# Side chains at the interface of a minibinder and a BON domain protein

Our starting design was a 75-residue minibinder that laid its strand alongside a strand of the target, with its second and third helices resting on the surface nearby. The target was a BON domain-containing protein from the Terrabacteria group.

Target sequence: MTAGPGVPGRVEISARALHSLARAVAAERLGAPARRVRVELGDHAGGLALQVTGPIRTQDDVVASAVAAAERVRVRVGELSGRRVGSAHIELTGIVHEHDGRVR

Starting design: SREQIELAKKYIEEGRKEAAKGGEKAKEIYRNFKSAFEYFIRFLEAPPEGIAVRFTKRFIRELFEEFLKKVKAAN

Modelled complex:
């Protein structure tokens, strides 16, 4: 039973808050602006199923980095939600380009 | 996933041809590109359980275009 607002000493993650946190974590791990990252959370087999869609910041070994990002997002969402994340699916749609100083 | 594997194989071959026009720097760039796309293919053929990473055709094309820019700059 979810307690309503004003229950002291207990903090529960609302679905909206968890979604926002998952998107922020996914954006951080992908190196992408959060506004370009879409997250879907669902219940599956007693745990969470996570779907992430968005671009990734280019780097050496982009594929290996994407796989590592998927695992880190699954772990982090599990930590933040307190629930088992049974799957994390990330669909990469493009590359984030950045403007850096070119000297050094 | 079959289409993504075939696209990656196509870009590996196209990249080989383009890099062959250049010198040692272009060949090094190609080796890194080829290695990444070969890993991509192996991942798609045998993905780990509980984790799925998928790539759109647009993403694969963008990776290839970045490679081409580097090779052309090295020529």
């Amino acid at each position: 039973m979810t307690a309503g607002p004003g229950v002291p000493g207990r903090v529960e993650i609302s679905a909206r808050a968890l979604h926002s946190l998952a998107r922020a974590v996914a954006a951080e791990r992908l190196g992408a602006p959060a506004r370009r990252v879409r997250v879907e959370l669902g219940d599956h087999a007693g745990g969470l199923a996570l779907q992430v869609t968005g671009p990734i910041r280019t780097q050496d070994d982009v594929v290996a980095s994407a796989v590592a990002a998927a695992e880190r997002v699954r772990v982090r969402v599990g930590e933040l939600s307190g629930r088992r994340v049974g799957s994390a699916h990330i669909e990469l749609t493009g590359i984030v380009h950045e403007h850096d100083g070119r000297v050094r | 996933s079959r289409e993504q594997i075939e696209l990656a194989k196509k870009y590996i071959e196209e990249g080989r041809k383009e890099a062959a026009k250049g010198g040692e720097k272009a060949k090094e760039i190609y080796r890194n590109f080829k290695s990444a796309f070969e890993y991509f293919i192996r991942f798609l053929e045998a993905p780990p359980e509980g984790i799925a990473v998928r790539f759109t055709k647009r993403f694969i094309r963008e990776l290839f275009e970045e490679f081409l820019k580097k090779v052309k700059a090295a020529n």

Every structure and every effect on binding described here was computed, not measured.

Binder G50, A52, R54 and T56 formed a ladder of backbone hydrogen bonds with target A88, I90 and L92. The binder's second helix covered target V63, A64 and V67, while its third lay against V62 and the loop around I95. Each trial began from the best design so far, which we will call the template.

## Trial 1: A36Q

We begin in the binder's second helix, where A36 had no lasting contact with the target. In the A36Q variant, predicted recognition of the target was better, and this became the template. Glutamine lay against target D61 and hydrogen-bonded to the backbone of V62, probably bridging a gap that alanine could not.

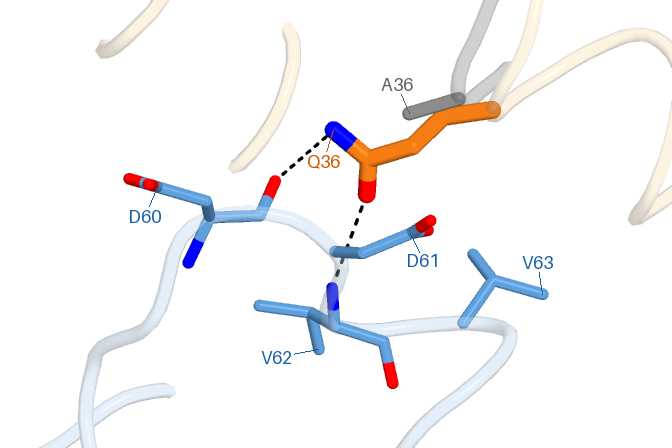
A36Q, with the old side chain in gray, the new one in orange, and target D60, D61, V62 and V63 in blue. In every panel, a dashed line is a polar contact in that particular model; the text counts only contacts that most of the models share.

## Trial 2: I51F

On the binder's strand, I51 rested against A70 and E71 of the target's helix. All told, the I51F variant was predicted to bind more weakly and was set aside. Phenylalanine touched the same residues, so the contacts gave no clear explanation.

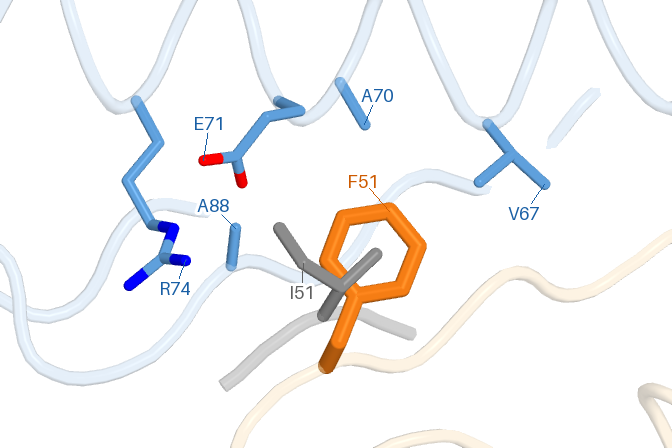
I51F beside target A70, E71 and R74.

## Trial 3: A52Y

Next door, binder A52 paired with the backbone of target A88 and I90 and touched H89. A52Y yielded a binder computed to be about equivalent to the template, which stayed in place. Tyrosine kept those contacts and added target S87, suggesting that the backbone mattered more here than the side chain.

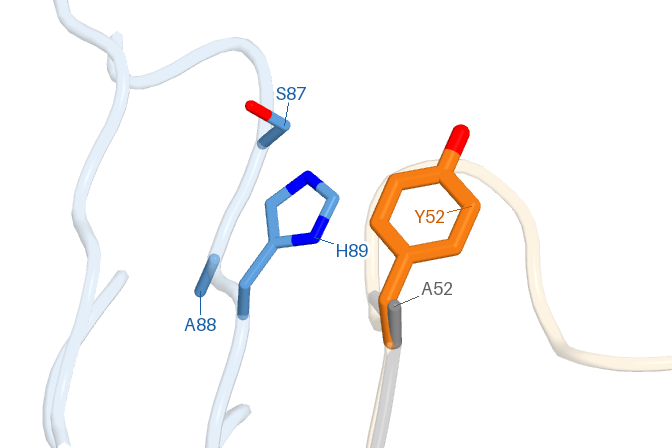
A52Y beside target S87, A88 and H89.

## Trial 4: R54P/L63Q

In the binder's strand, R54 paired with target I90 and L92 and touched E91; in its third helix, L63 met target V62 and I95. The modelled interface after R54P/L63Q was plausibly far less stable, and both replacements were dropped. No reliable bound arrangement emerged. Proline lacks the amide hydrogen used in strand pairing, and glutamine puts a polar group on a greasy patch, so either could have contributed.

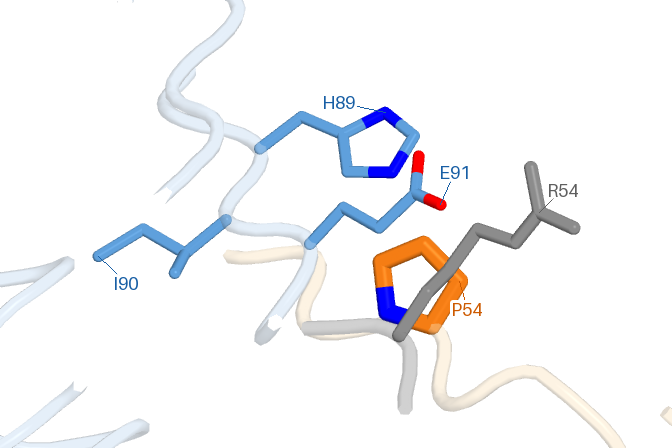
R54P beside target H89, I90 and E91.

## Trial 5: F43L

Back in the binder's second helix, F43 leaned on target V67. With F43L applied, contact with the target was expected to strengthen greatly, and the replacement joined the template. Leucine still met V67, while binder Q36 gained a hydrogen bond to the backbone of target A64, and binder K70 a salt bridge with target D60. Perhaps the smaller side chain let the helix settle more comfortably.

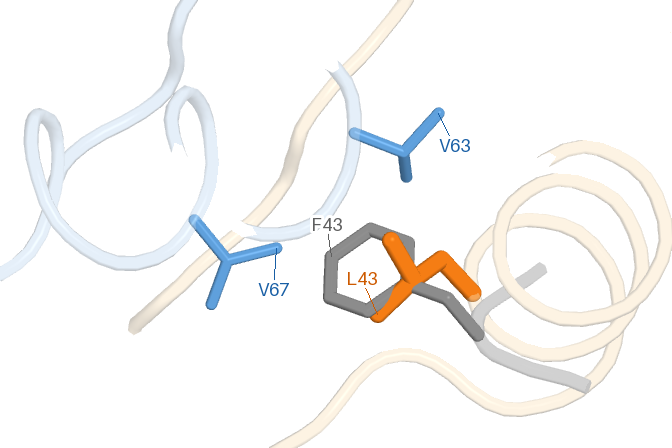
F43L beside target V63 and V67.

## Trial 6: G50I

G50, in the loop before the binder's strand, shared a backbone hydrogen bond with target A88. The predicted outcome of G50I was a greatly destabilized complex, so glycine stayed. Isoleucine kept that bond and reached target R74, but binder Q36 lost hydrogen bonds to target V63 and A64, and binder Y39 left A64. The local gain may have come at the second helix's expense.

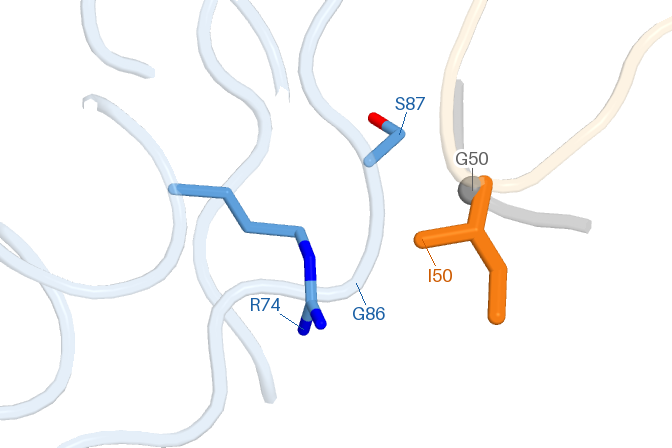
G50I beside target R74, G86 and S87.

## Trial 7: R58Q

R58, in the binder's third helix, only grazed target T93. In the R58Q variant, modelled recognition was essentially intact, and the template was retained. Glutamine made equally little contact, so presumably little was at stake.

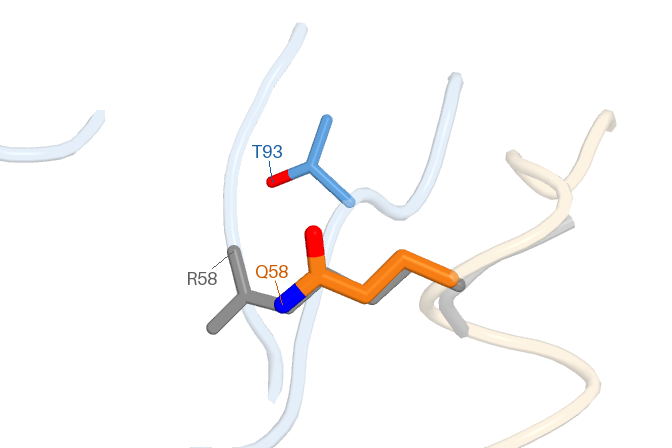
R58Q beside target T93.

## Trial 8: G50E

Now we return to binder G50 and its backbone bond with target A88. Overall, the G50E variant was expected to bind more weakly and was not kept. Glutamate preserved the bond and touched target R74 without forming a salt bridge. Binder Q36 lost its bond to target A64, and binder E62 its packing on target I95, again hinting at costs farther away.

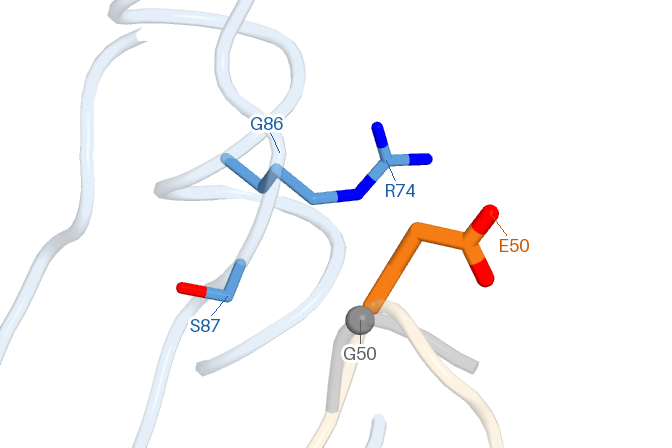
G50E beside target R74, G86 and S87.

## Trial 9: Y39R

From the binder's second helix, Y39 covered target V63, A64 and V67. Y39R yielded a looser binder in the prediction, so tyrosine remained. Arginine formed a salt bridge with target D61 but kept only V63 of the former partners, and binder Q36 lost its hold on target V63 and A64. The charge pair apparently could not compensate for losing a ring on nonpolar surface.

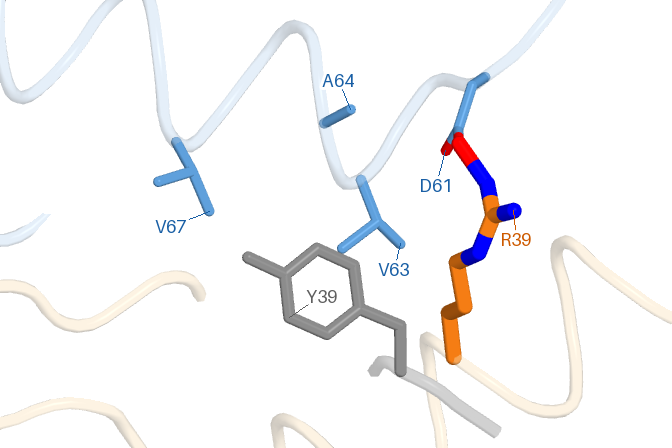
Y39R beside target D61, V63, A64 and V67.

## Trial 10: E62M

E62, in the binder's third helix, touched target I95 and hydrogen-bonded to its backbone. After E62M, the computed interface was plausibly less stable, and the template stood. Methionine lay against target G94 and I95 but lacked the hydrogen bond, which likely explained the loss.

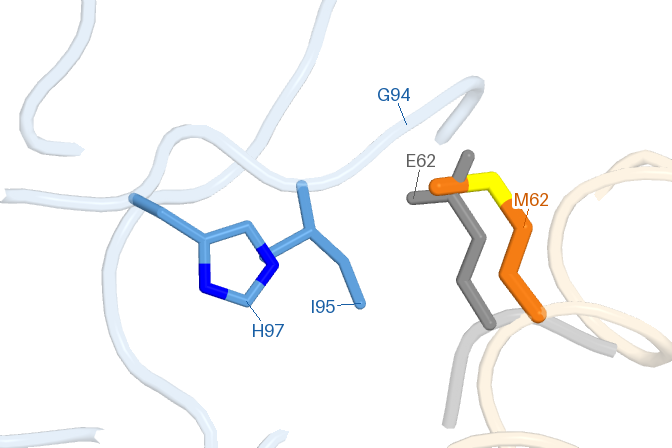
E62M beside target G94, I95 and H97.

## Trial 11: I51V

Binder I51 still sat against target A70 and E71. With I51V applied, contact was expected to persist about unchanged, and isoleucine was retained. Valine reached the same partners. Like isoleucine, and unlike phenylalanine, it branches at the beta carbon, a shape that may have suited this strand position.

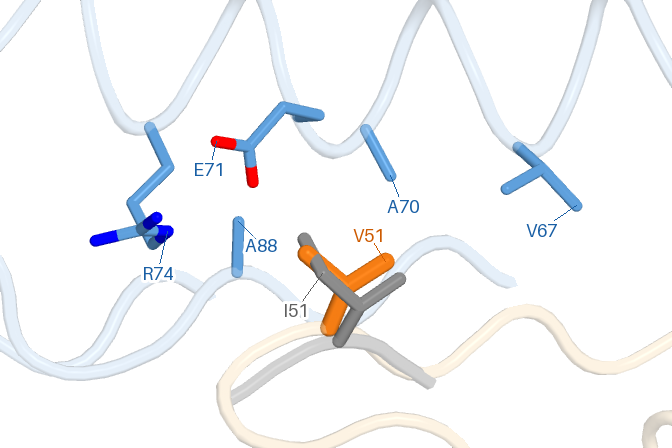
I51V beside target A70, E71 and R74.

## Trial 12: F40M/G50V

F40, in the binder's second helix, rested on target V63, while binder G50 bonded to target A88. The predicted outcome of F40M/G50V was a greatly stabilized complex, and both replacements entered the template.

Methionine stayed on V63, and valine kept the A88 bond while adding target R74. Binder I51 also reached R74, and binder E49 and T56 gained hydrogen bonds to target H89 and L92, respectively. Yet G50I had made similar gains and fared poorly. Flexible methionine may have eased the fit, or valine may have been just small enough, but neither was tested alone.

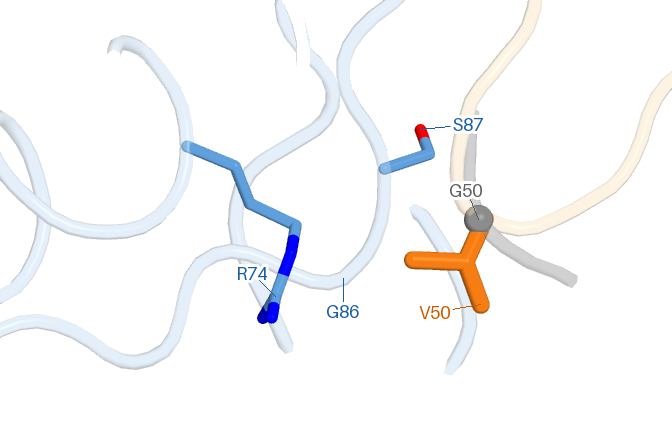
G50V beside target R74, G86 and S87.

## Trial 13: Q36R

Binder Q36 now touched target D61 and hydrogen-bonded to the backbone of V62 and V63. In the Q36R variant, predicted recognition was poorer, so glutamine stayed. Arginine formed a salt bridge with target D61, bonded to the D60 backbone and lay on V63, which binder M40 no longer touched. Glutamine's backbone bonds and the neighboring packing were seemingly worth more.

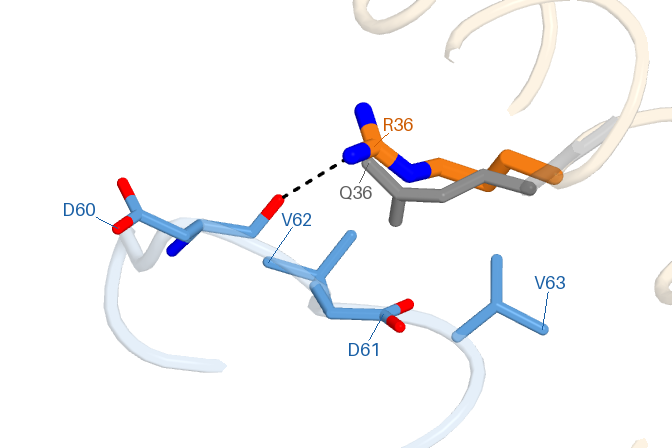
Q36R beside target D60, D61, V62 and V63.

## Trial 14: I51L/L63K

Binder I51 contacted target A70, E71 and R74, and binder L63 covered target V62 and I95. I51L/L63K yielded a looser binder as modelled and was discarded. Both new side chains kept their partners, although binder Q36, Y39 and E62 lost contacts. Charge beside a hydrophobic patch, the loss of beta branching, or both might have been responsible.

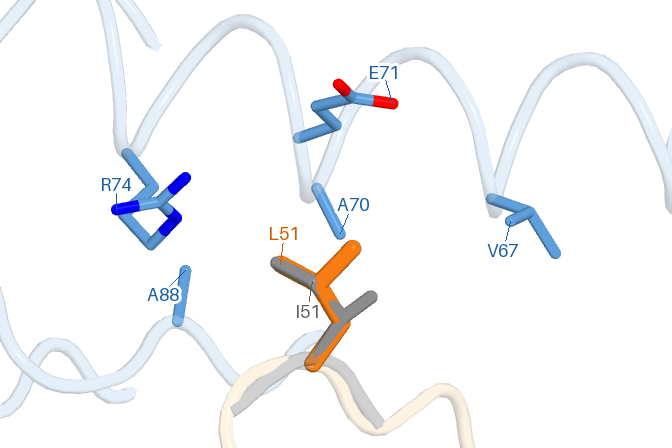
I51L beside target A70, E71 and R74.

## Trial 15: T56S/E62M

Just past the binder's strand, T56 touched target E91 and T93 and hydrogen-bonded to L92 and T93; binder E62 bonded to target I95. After T56S/E62M, the modelled interface was plausibly less stable, and neither replacement was kept. Serine merely brushed target L92, and methionine met only G94. Lost hydrogen bonds were a likely cause, but E62M had hurt alone, leaving serine's share uncertain.

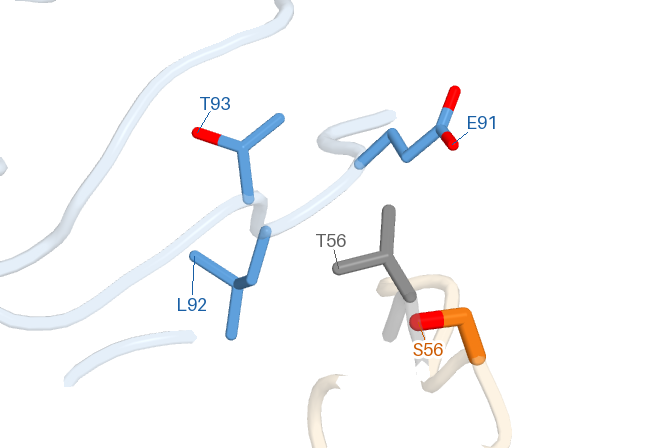
T56S beside target E91, L92 and T93.

## Trial 16: Y39F

Binder Y39 still spanned target V63, A64 and V67. With Y39F applied, contact was expected to remain much the same, and the template was unchanged. Phenylalanine covered the same residues, suggesting that the hydroxyl was dispensable.

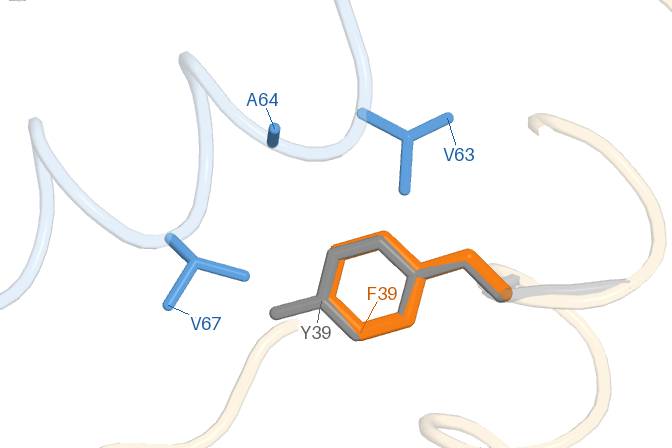
Y39F beside target V63, A64 and V67.

## What this target wants from a binder

The best design, from trial 12, carried A36Q/F40M/F43L/G50V. Its interface was confidently modelled, and it was predicted to bind far better than the start.

Final design: SREQIELAKKYIEEGRKEAAKGGEKAKEIYRNFKSQFEYMIRLLEAPPEVIAVRFTKRFIRELFEEFLKKVKAAN

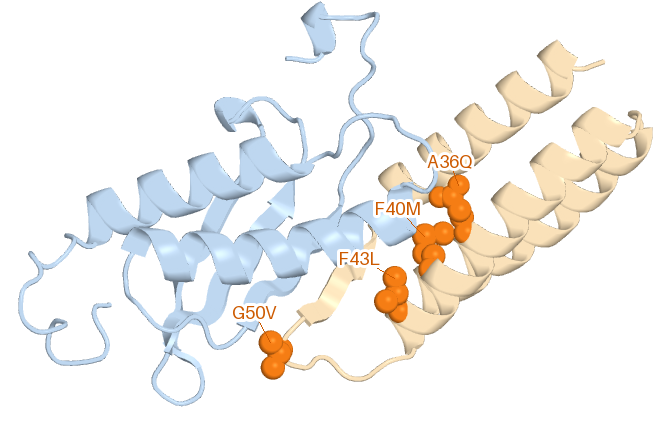
The final complex, with the target pale blue, the binder pale orange, and side chains that differ from the start as orange spheres.

The predictions favored a binder whose backbone, from position 50 to 56, paired with target A88, I90 and L92, with isoleucine or valine at binder position 51. Over the target's V63 and V67 patch, they favored binder glutamine at 36, an aromatic ring at 39 and leucine at 43. Methionine at 40 and valine at 50 were supported only as a pair. In the binder's third helix, they favored glutamate at 62 for its bond to target I95. Binder F55 and F59 supplied hydrophobic contacts but were never varied.

The predictions argued against binder arginine at 36 or 39, despite the salt bridges, and against isoleucine or glutamate at 50, phenylalanine at 51 and methionine at 62. More tentatively, since these replacements came in pairs, they favored avoiding proline at 54, keeping threonine at 56 and leaving position 63 hydrophobic.